# Mutating a minibinder against an archaeal MoaD family protein

The target, a MoaD family protein (or possibly one domain of it) from a Candidatus Bathyarchaeota archaeon: MLKVQVKAFARIKDVLGSEVELEIHEDMTVGDLLNELIKKYGDAFKRQIFNPETGKLQSYVRILLNGRDIDFLNGLETRLNNGDVLALFPPIAGG

The starting 88-residue minibinder: SPVIVRVLALEEDENGIIILYVLLVRDGESWDFEMKIPKGTNGSKVVEFQGRKVTLELFYVSDELYKVRVSSPDFEGLDKTFLVKVYQ

Computed backbone of the complex, before any changes:
Amino acid sequence: MLKVQVKAFARIKDVLGSEVELEIHEDMTVGDLLNELIKKYGDAFKRQIFNPETGKLQSYVRILLNGRDIDFLNGLETRLNNGDVLALFPPIAGG
Amino acid sequence: SPVIVRVLALEEDENGIIILYVLLVRDGESWDFEMKIPKGTNGSKVVEFQGRKVTLELFYVSDELYKVRVSSPDFEGLDKTFLVKVYQ
């Protein structure tokens, strides 16, 4: 089992708090961890991350693994290691 | 190559500290940076990205609104300004 820290910001923080620690299987990916969060927090979390029409990540949602955008790793298929920190940023409203 | 700047979050904590999170992207590489200032103040922080200095600046506009500037003479064309609402 691996321990992964999830940091959440803005409206995502309102759903799961600023930090939560999860225990996951050693072969799990970022996508798998997001699915575990959906199981735990339900549709309230899912709506923050995924587009309900397409099932894909929302545009401008940023997911950082240890400070690096997963778009420059292996996306949702990026593998997780023990002690990893995943940060979830929803789209920011300009203004 | 140009640096892409993304403001990830601007928040106030329970102690009246404003926290800025910024992502810098260039040539398939990205890094996030954090900056903290007391509410109602201006501030500046120099960070390092790809071996070059980048200046992050926050300017107080109101309790709900800050100007964010990201600049560097070491990257061509990097002088970006954003007007950003504080998330409560």
């Amino acid at each position: 089992m691996l321990k992964v820290q999830v940091k959440a910001f803005a409206r995502i923080k309102d759903v799961l708090g600023s930090e939560v620690e999860l225990e996951i299987h050693e072969d799990m990916t970022v996508g798998d961890l997001l699915n575990e969060l959906i199981k735990k927090y339900g549709d309230a979390f899912k709506r923050q991350i995924f587009n309900p029409e397409t099932g894909k990540l929302q545009s401008y949602v940023r997911i950082l693994l240890n400070g690096r955008d997963i778009d420059f790793l292996n996306g949702l298929e990026t593998r997780l290691n023990n002690g990893d920190v995943l940060a979830l940023f929803p789209p920011i409203a300009g203004g | 190559s140009p640096v892409i700047v993304r403001v990830l979050a601007l928040e106030e904590d329970e102690n009246g500290i404003i926290i800025l999170y910024v992502l810098l992207v260039r040539d398939g590489e990205s890094w996030d940076f954090e900056m903290k200032i007391p509410k109602g103040t201006n501030g500046s922080k120099v960070v390092e990205f790809q071996g070059r200095k980048v200046t992050l600046e926050l300017f107080y506009v109101s309790d709900e609104l800050y100007k964010v500037r990201v600049s560097s003479p070491d990257f061509e064309g990097l002088d970006k300004t954003f007007l950003v609402k504080v998330y409560q």

The site centred on the target's strand residues F9, R62, L64 and F89. A10 and the helical K13 and D14 lay on one flank, and the loop bearing G67, R68, D69 and F72 on the other. The binder met this surface mainly with its first three strands. Every structure and outcome here was computed, not measured.

Each step mutated the best design so far, called the parent. Mutations always refer to the binder.

## Step 1: R6Y and E11Y

R6Y with E11Y was disfavored by the calculation. On strand 1, Y6 replaced an arginine close to the target's like-charged R62 and packed against target Y60 and R62, while the strand gained backbone hydrogen bonds to the target's tail. Y11 still lay against target F9, but lacked the glutamate's salt bridge to K13 and hydrogen bond to the A10 backbone. Those losses may have outweighed the gains, and the parent was kept.

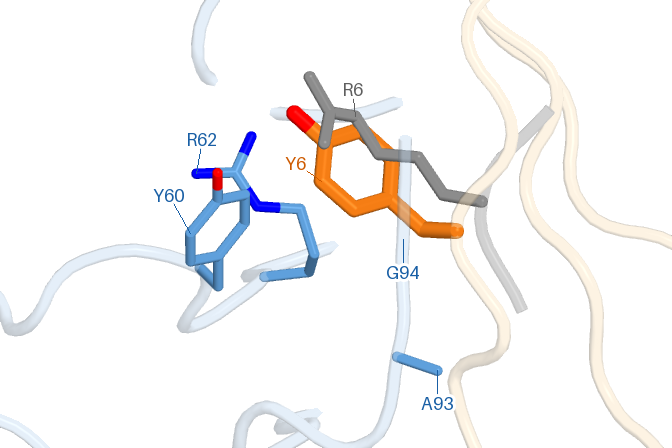
R6Y near target Y60, R62, A93 and G94, with the old side chain gray, the new one orange and target residues blue. Only one of the repeated predictions is pictured each time, with dashes for its possible hydrogen bonds; the text follows the consensus of the predictions, so the two can differ.

## Step 2: W31R, D32L and D74E

The calculation favored W31R, D32L and D74E, and this design became the parent. On strand 3, L32 kept the backbone hydrogen bond to target G67 and extended its packing from L64 and G67 to F89. Binder L8 now reached target L64 too. Replacing a carboxylate with leucine on a hydrophobic patch is the likeliest explanation, though it was not tested alone. R31 lay against target R68 as the tryptophan had, despite their like charges, and loop residue 74 made no lasting contact in either form.

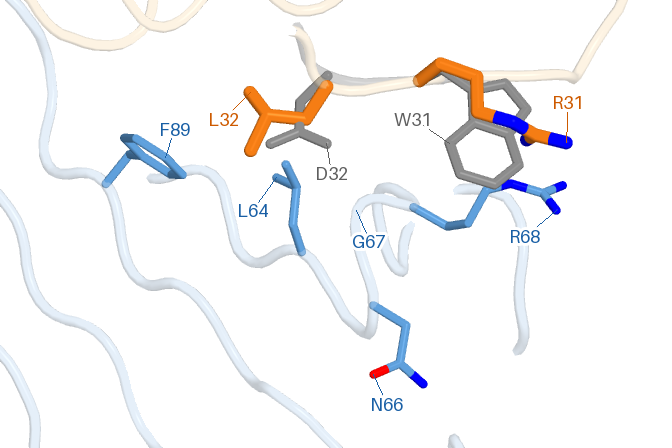
D32L and W31R beside target L64, N66, G67, R68 and F89.

## Step 3: R6Q and E11A

R6Q and E11A together were predicted to be very harmful. Q6 hydrogen-bonded to target R62, which the arginine had only grazed. A11, however, was too short and nonpolar to keep the glutamate's contacts with target F9, A10 and K13, and that probably cost more than the new bond returned.

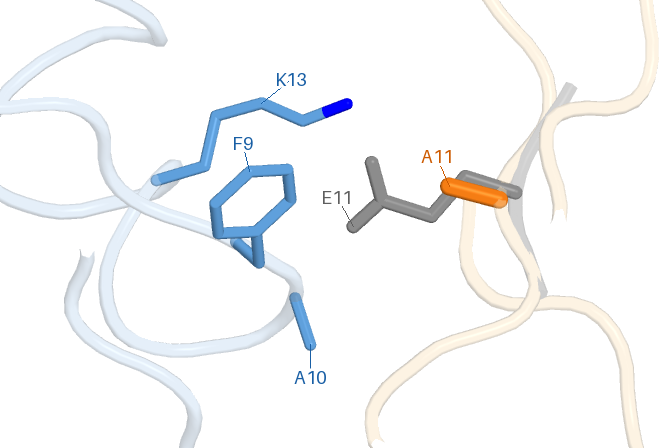
E11A with target F9, A10 and K13.

## Step 4: V7I, L8Q and L32S

The combination of V7I, L8Q and L32S was strongly disfavored by the calculation. Q8 stayed against target R62 and F89 but lost L64, and S32 retained only its backbone bond to target G67. Both changes put polar groups where leucines had covered the hydrophobic patch, a plausible cause. I7, like the valine, merely brushed target I92.

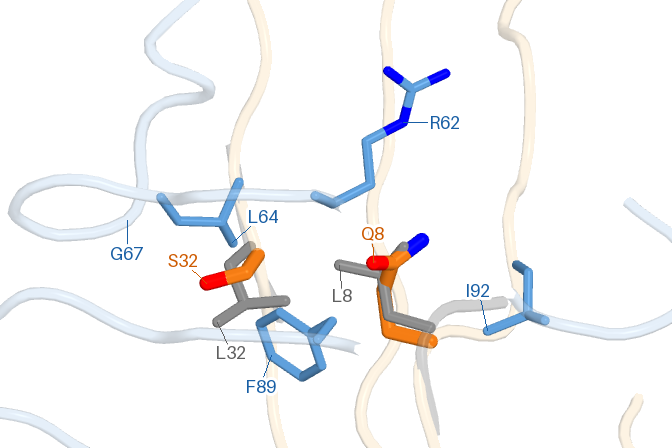
L8Q and L32S among target R62, L64, G67, F89 and I92.

## Step 5: E11Y and Y87D

E11Y paired with Y87D was predicted to do considerable harm. Y11 again kept only the packing against target F9. Near the binder's C-terminus, D87 still touched target A10 but gave up the tyrosine's packing against R11 and hydrogen bond to D14. This flank thus lost polar links from both positions.

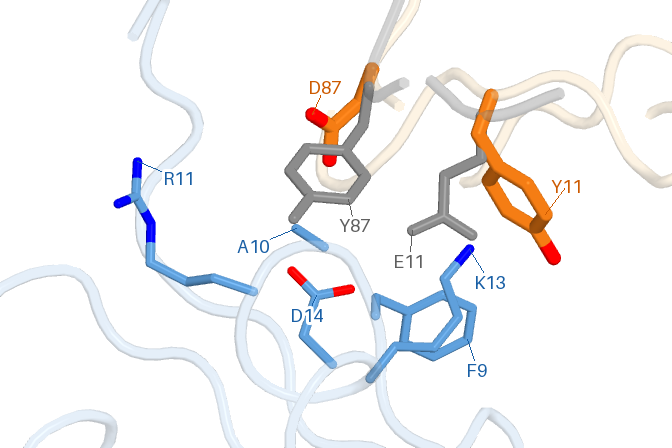
E11Y and Y87D facing target F9, A10, R11, K13 and D14.

## Step 6: E11K and S30A

The calculation went heavily against E11K with S30A, and could not place the binder reliably. In the parent, E11 had paired with target K13, while S30 on strand 3 had hydrogen-bonded to the target's D69 backbone and rested against F72. A lysine would be expected to repel K13, and alanine has no hydroxyl to offer, so both flanks may have suffered.

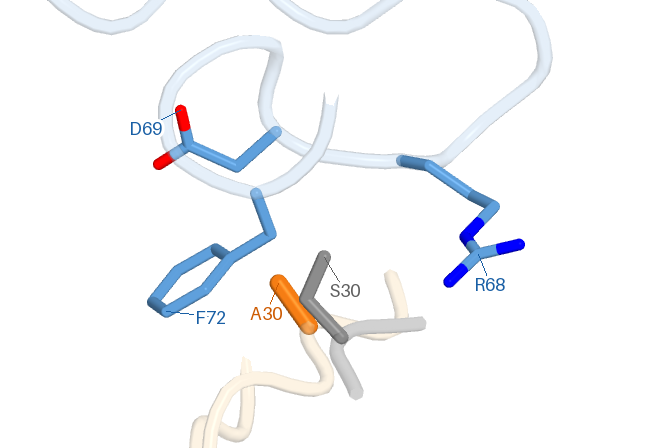
S30A with target R68, D69 and F72.

## Step 7: I19T and L23D

I19T and L23D were predicted to be helpful and were carried forward. Both lay on strand 2, where residue 19 had no stable target contact before or after. L23 had only skimmed target L64, G67 and D69, and D23 now sat near the like-charged D69, which would ordinarily be unwelcome. However, binder R6 gained a salt bridge to target D69, and binder S30 packed against the same residue. D23 may have helped position the arginine, but the contacts did not establish that.

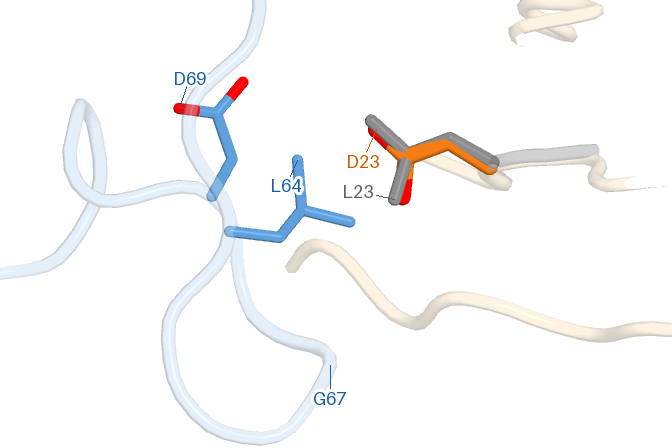
L23D next to target L64, G67 and D69.

## Step 8: E11S, Y21R and L32R

E11S, Y21R and L32R were predicted to be severely harmful, leaving no trustworthy model of the complex. In the parent, Y21 on strand 2 had lain against target F9 and F89, and L32 against L64, G67 and F89. Arginines would bring charge onto that largely nonpolar surface, while serine could not replace the salt bridge from E11 to target K13.

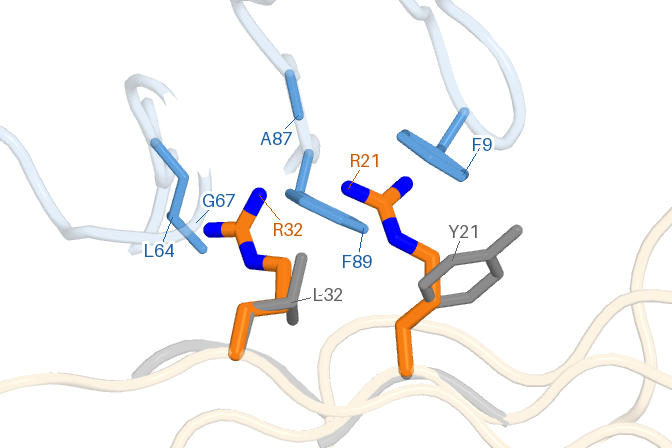
L32R and Y21R, laid onto the earlier design's pose, with target F9, L64, G67, A87 and F89.

## Step 9: G28K and Y87D

G28K with Y87D was predicted to be harmless but no improvement, so the parent stayed. In a binder loop, K28 packed against target F72, which the glycine had hardly reached. D87 kept target A10 and lost the hydrogen bond to D14. Binder E11 also lost its bond to the target's A10 backbone, and binder S30 its packing against D69. Unless K28 compensated, this suggests that E11Y was the costlier mutation in step 5.

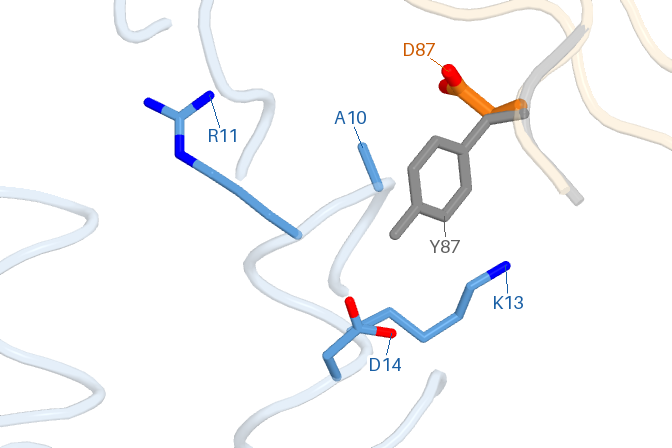
Y87D with target A10, R11, K13 and D14.

## Step 10: E29D and S71T

The calculation was essentially indifferent to E29D and S71T, and neither was kept. On strand 3, D29 formed a salt bridge with target R68, whereas the glutamate had only brushed F72. Binder S30 meanwhile lost its packing against target D69, and residue 71 on strand 6 stayed clear of the target. An ion pair at the rim may gain little, since water competes for both charges.

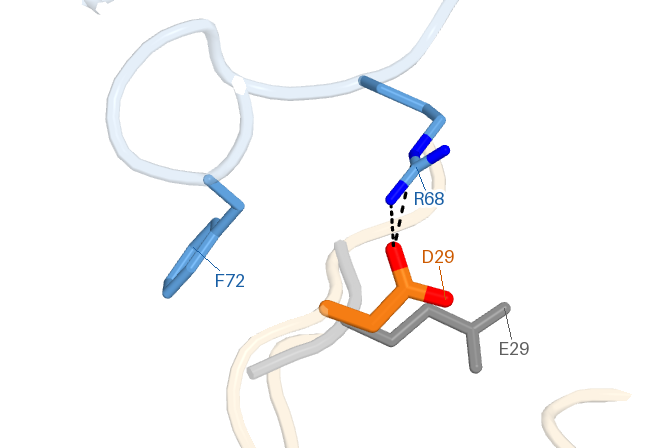
E29D near target R68 and F72.

## Step 11: L8V and R31Q

L8V with R31Q was sharply disfavored by the calculation. The shorter V8 still met target R62 and F89 but, like Q8, missed L64, suggesting that reach mattered here as well as hydrophobicity. Q31 grazed target G67, where the arginine had lightly touched both G67 and R68. Binder V84 gained packing against target I92, while binder S30 lost its packing against D69.

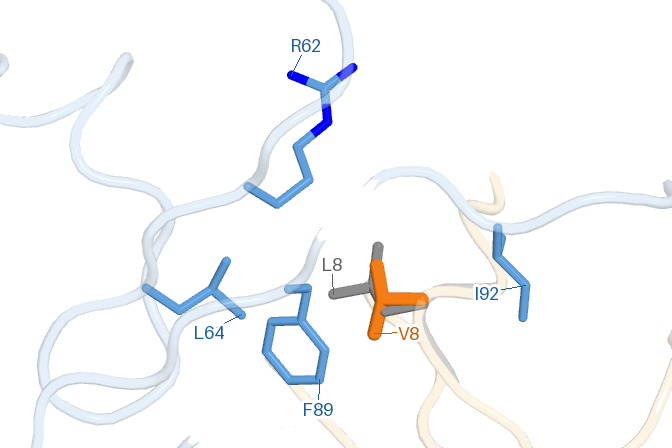
L8V with target R62, L64, F89 and I92.

## Step 12: E11W, L32F and Y87I

The set E11W, L32F and Y87I was predicted to be highly harmful, and the binding geometry became uncertain. Tryptophan could not pair with target K13 as E11 had, nor could isoleucine replace the hydrogen bond from Y87 to target D14. Phenylalanine may also have been too bulky for the leucine's place against target L64, G67 and F89, but the individual effects could not be separated.

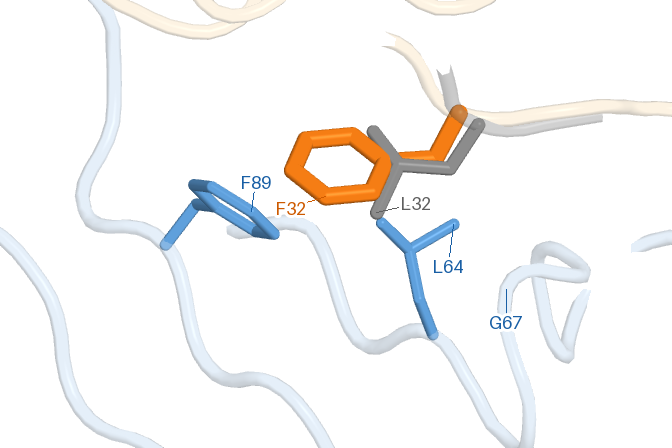
L32F beside target L64, G67 and F89.

## Step 13: A9F and E11I

A9F and E11I were strongly disfavored by the calculation. On strand 1, the small A9 had sat against target F89, whereas the new phenylalanine lay against target A10 and I92. I11 kept none of the glutamate's contacts. Binder Y87 lost its bond to target D14, and binder S30 its packing against D69. Extra hydrophobic bulk apparently did not replace the polar anchoring, and may have disturbed the fit.

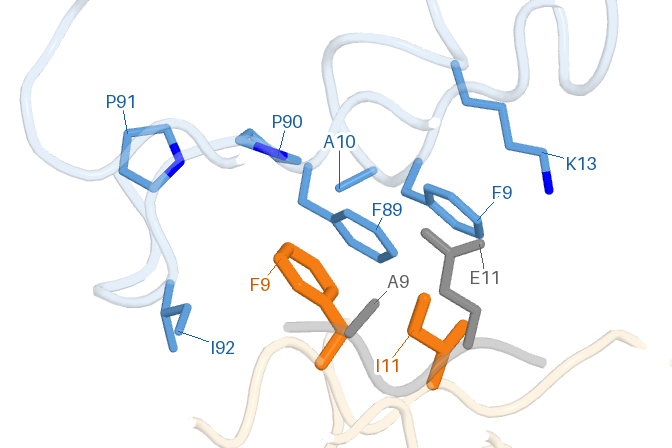
A9F and E11I with target F9, A10, K13, F89, P90, P91 and I92.

## Step 14: Y21V, L32I and Y87G

The prediction for Y21V, L32I and Y87G was one of substantial harm, with no dependable placement of the binder. The mutations removed the ring that had covered target F9 and F89, reshaped the side chain over target L64, and deleted the one that had reached target A10 and D14. The accumulated loss of packing was a likely cause.

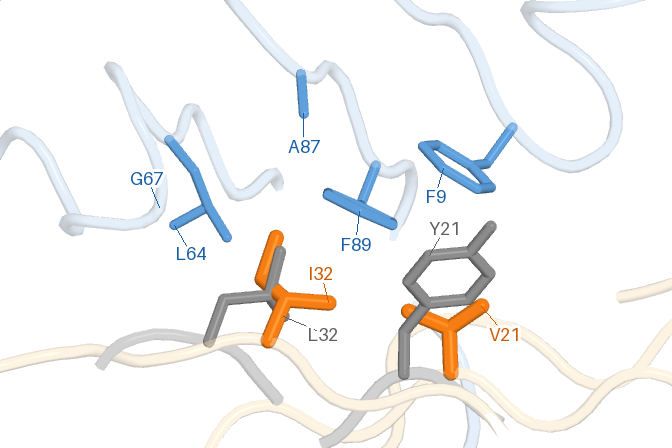
L32I and Y21V with target F9, L64, G67, A87 and F89.

## Step 15: V25I and F33H

V25I with F33H was favored by the calculation and gave the new parent. On strand 2, I25 packed against target F72 just as the valine had, and residue 33 on strand 3 made no persistent target contact in either form. The extra carbon may have fitted the ring better, but the contacts did not explain the gain.

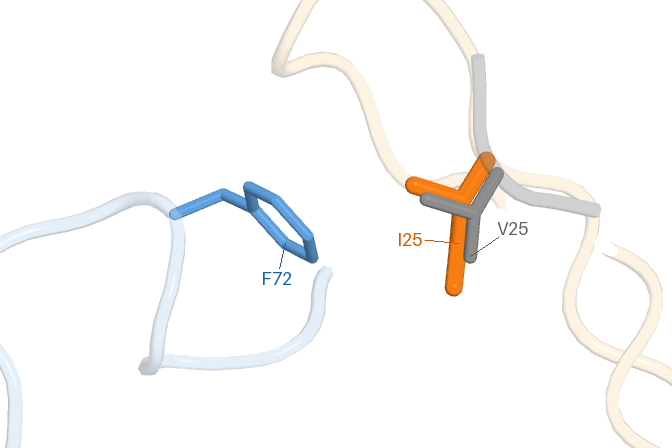
V25I against target F72.

## Step 16: D23M and R31Y

D23M and R31Y were predicted to be very harmful. M23 removed the like-charge pairing with target D69 and packed against L64 and D69, yet binder R6 lost its salt bridge to D69 and binder S30 its packing there. These were the contacts that had arrived with D23, consistent with an indirect role for the aspartate. Y31 only skimmed target N66, G67 and R68, where the arginine had packed against R68.

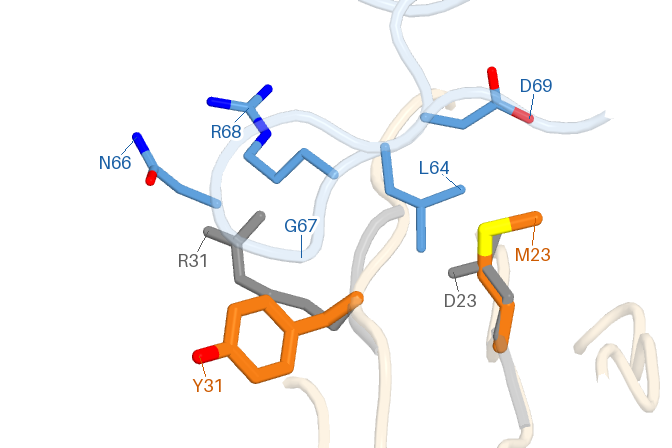
D23M and R31Y with target L64, N66, G67, R68 and D69.

## Step 17: D23N and L32T

The calculation strongly disfavored D23N with L32T. The neutral N23 made only glancing contact with target L64, G67 and D69. T32 kept the leucine's packing partners, target L64 and G67, along with the backbone bond, and added another hydrogen bond to the G67 backbone. The contacts offered no clear reason for so large a drop, though the loss of the aspartate's charge or the leucine's nonpolar bulk could have contributed.

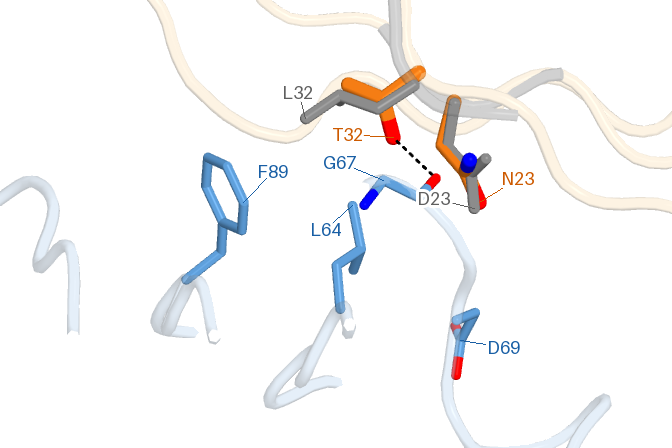
L32T and D23N with target L64, G67, D69 and F89.

## The final design

The best design came from step 15 and carried I19T, L23D, V25I, W31R, D32L, F33H and D74E. The calculation favored it greatly over the start and modelled its interface with confidence.

Its sequence: SPVIVRVLALEEDENGIITLYVDLIRDGESRLHEMKIPKGTNGSKVVEFQGRKVTLELFYVSDELYKVRVSSPEFEGLDKTFLVKVYQ

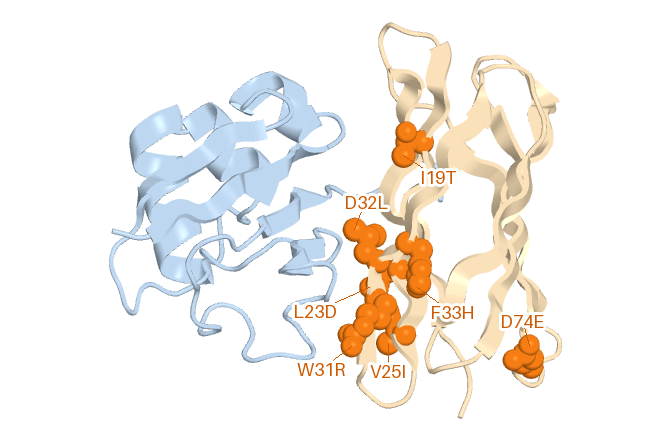
The whole final complex, with the target pale blue, the binder pale orange and side chains that differ from the start as orange spheres.

## What this target wants from a binder

The predictions favored a well-fitted nonpolar centre over the target's F9, L64 and F89: leucines at binder positions 8 and 32, tyrosine at 21 and a small alanine at 9. Residue 32 also tied the binder's backbone to target G67. Designs with shorter, bulkier, beta-branched or polar replacements for those leucines were disfavored.

On one flank, the predictions favored glutamate at binder position 11, linked to target K13 and the A10 backbone. Every design that replaced it fared worse, while the bond from binder Y87 to target D14 looked more dispensable. On the other flank, they favored binder R6 bridging to target D69 with D23 nearby, S30 bonded to the D69 backbone, R31 against target R68 and I25 against target F72.

They argued against adding charge to the centre, trading polar anchors for hydrophobic bulk, or assuming that every like-charge contact needs removing. Because the mutations always came in groups, these preferences remain inferences about individual positions.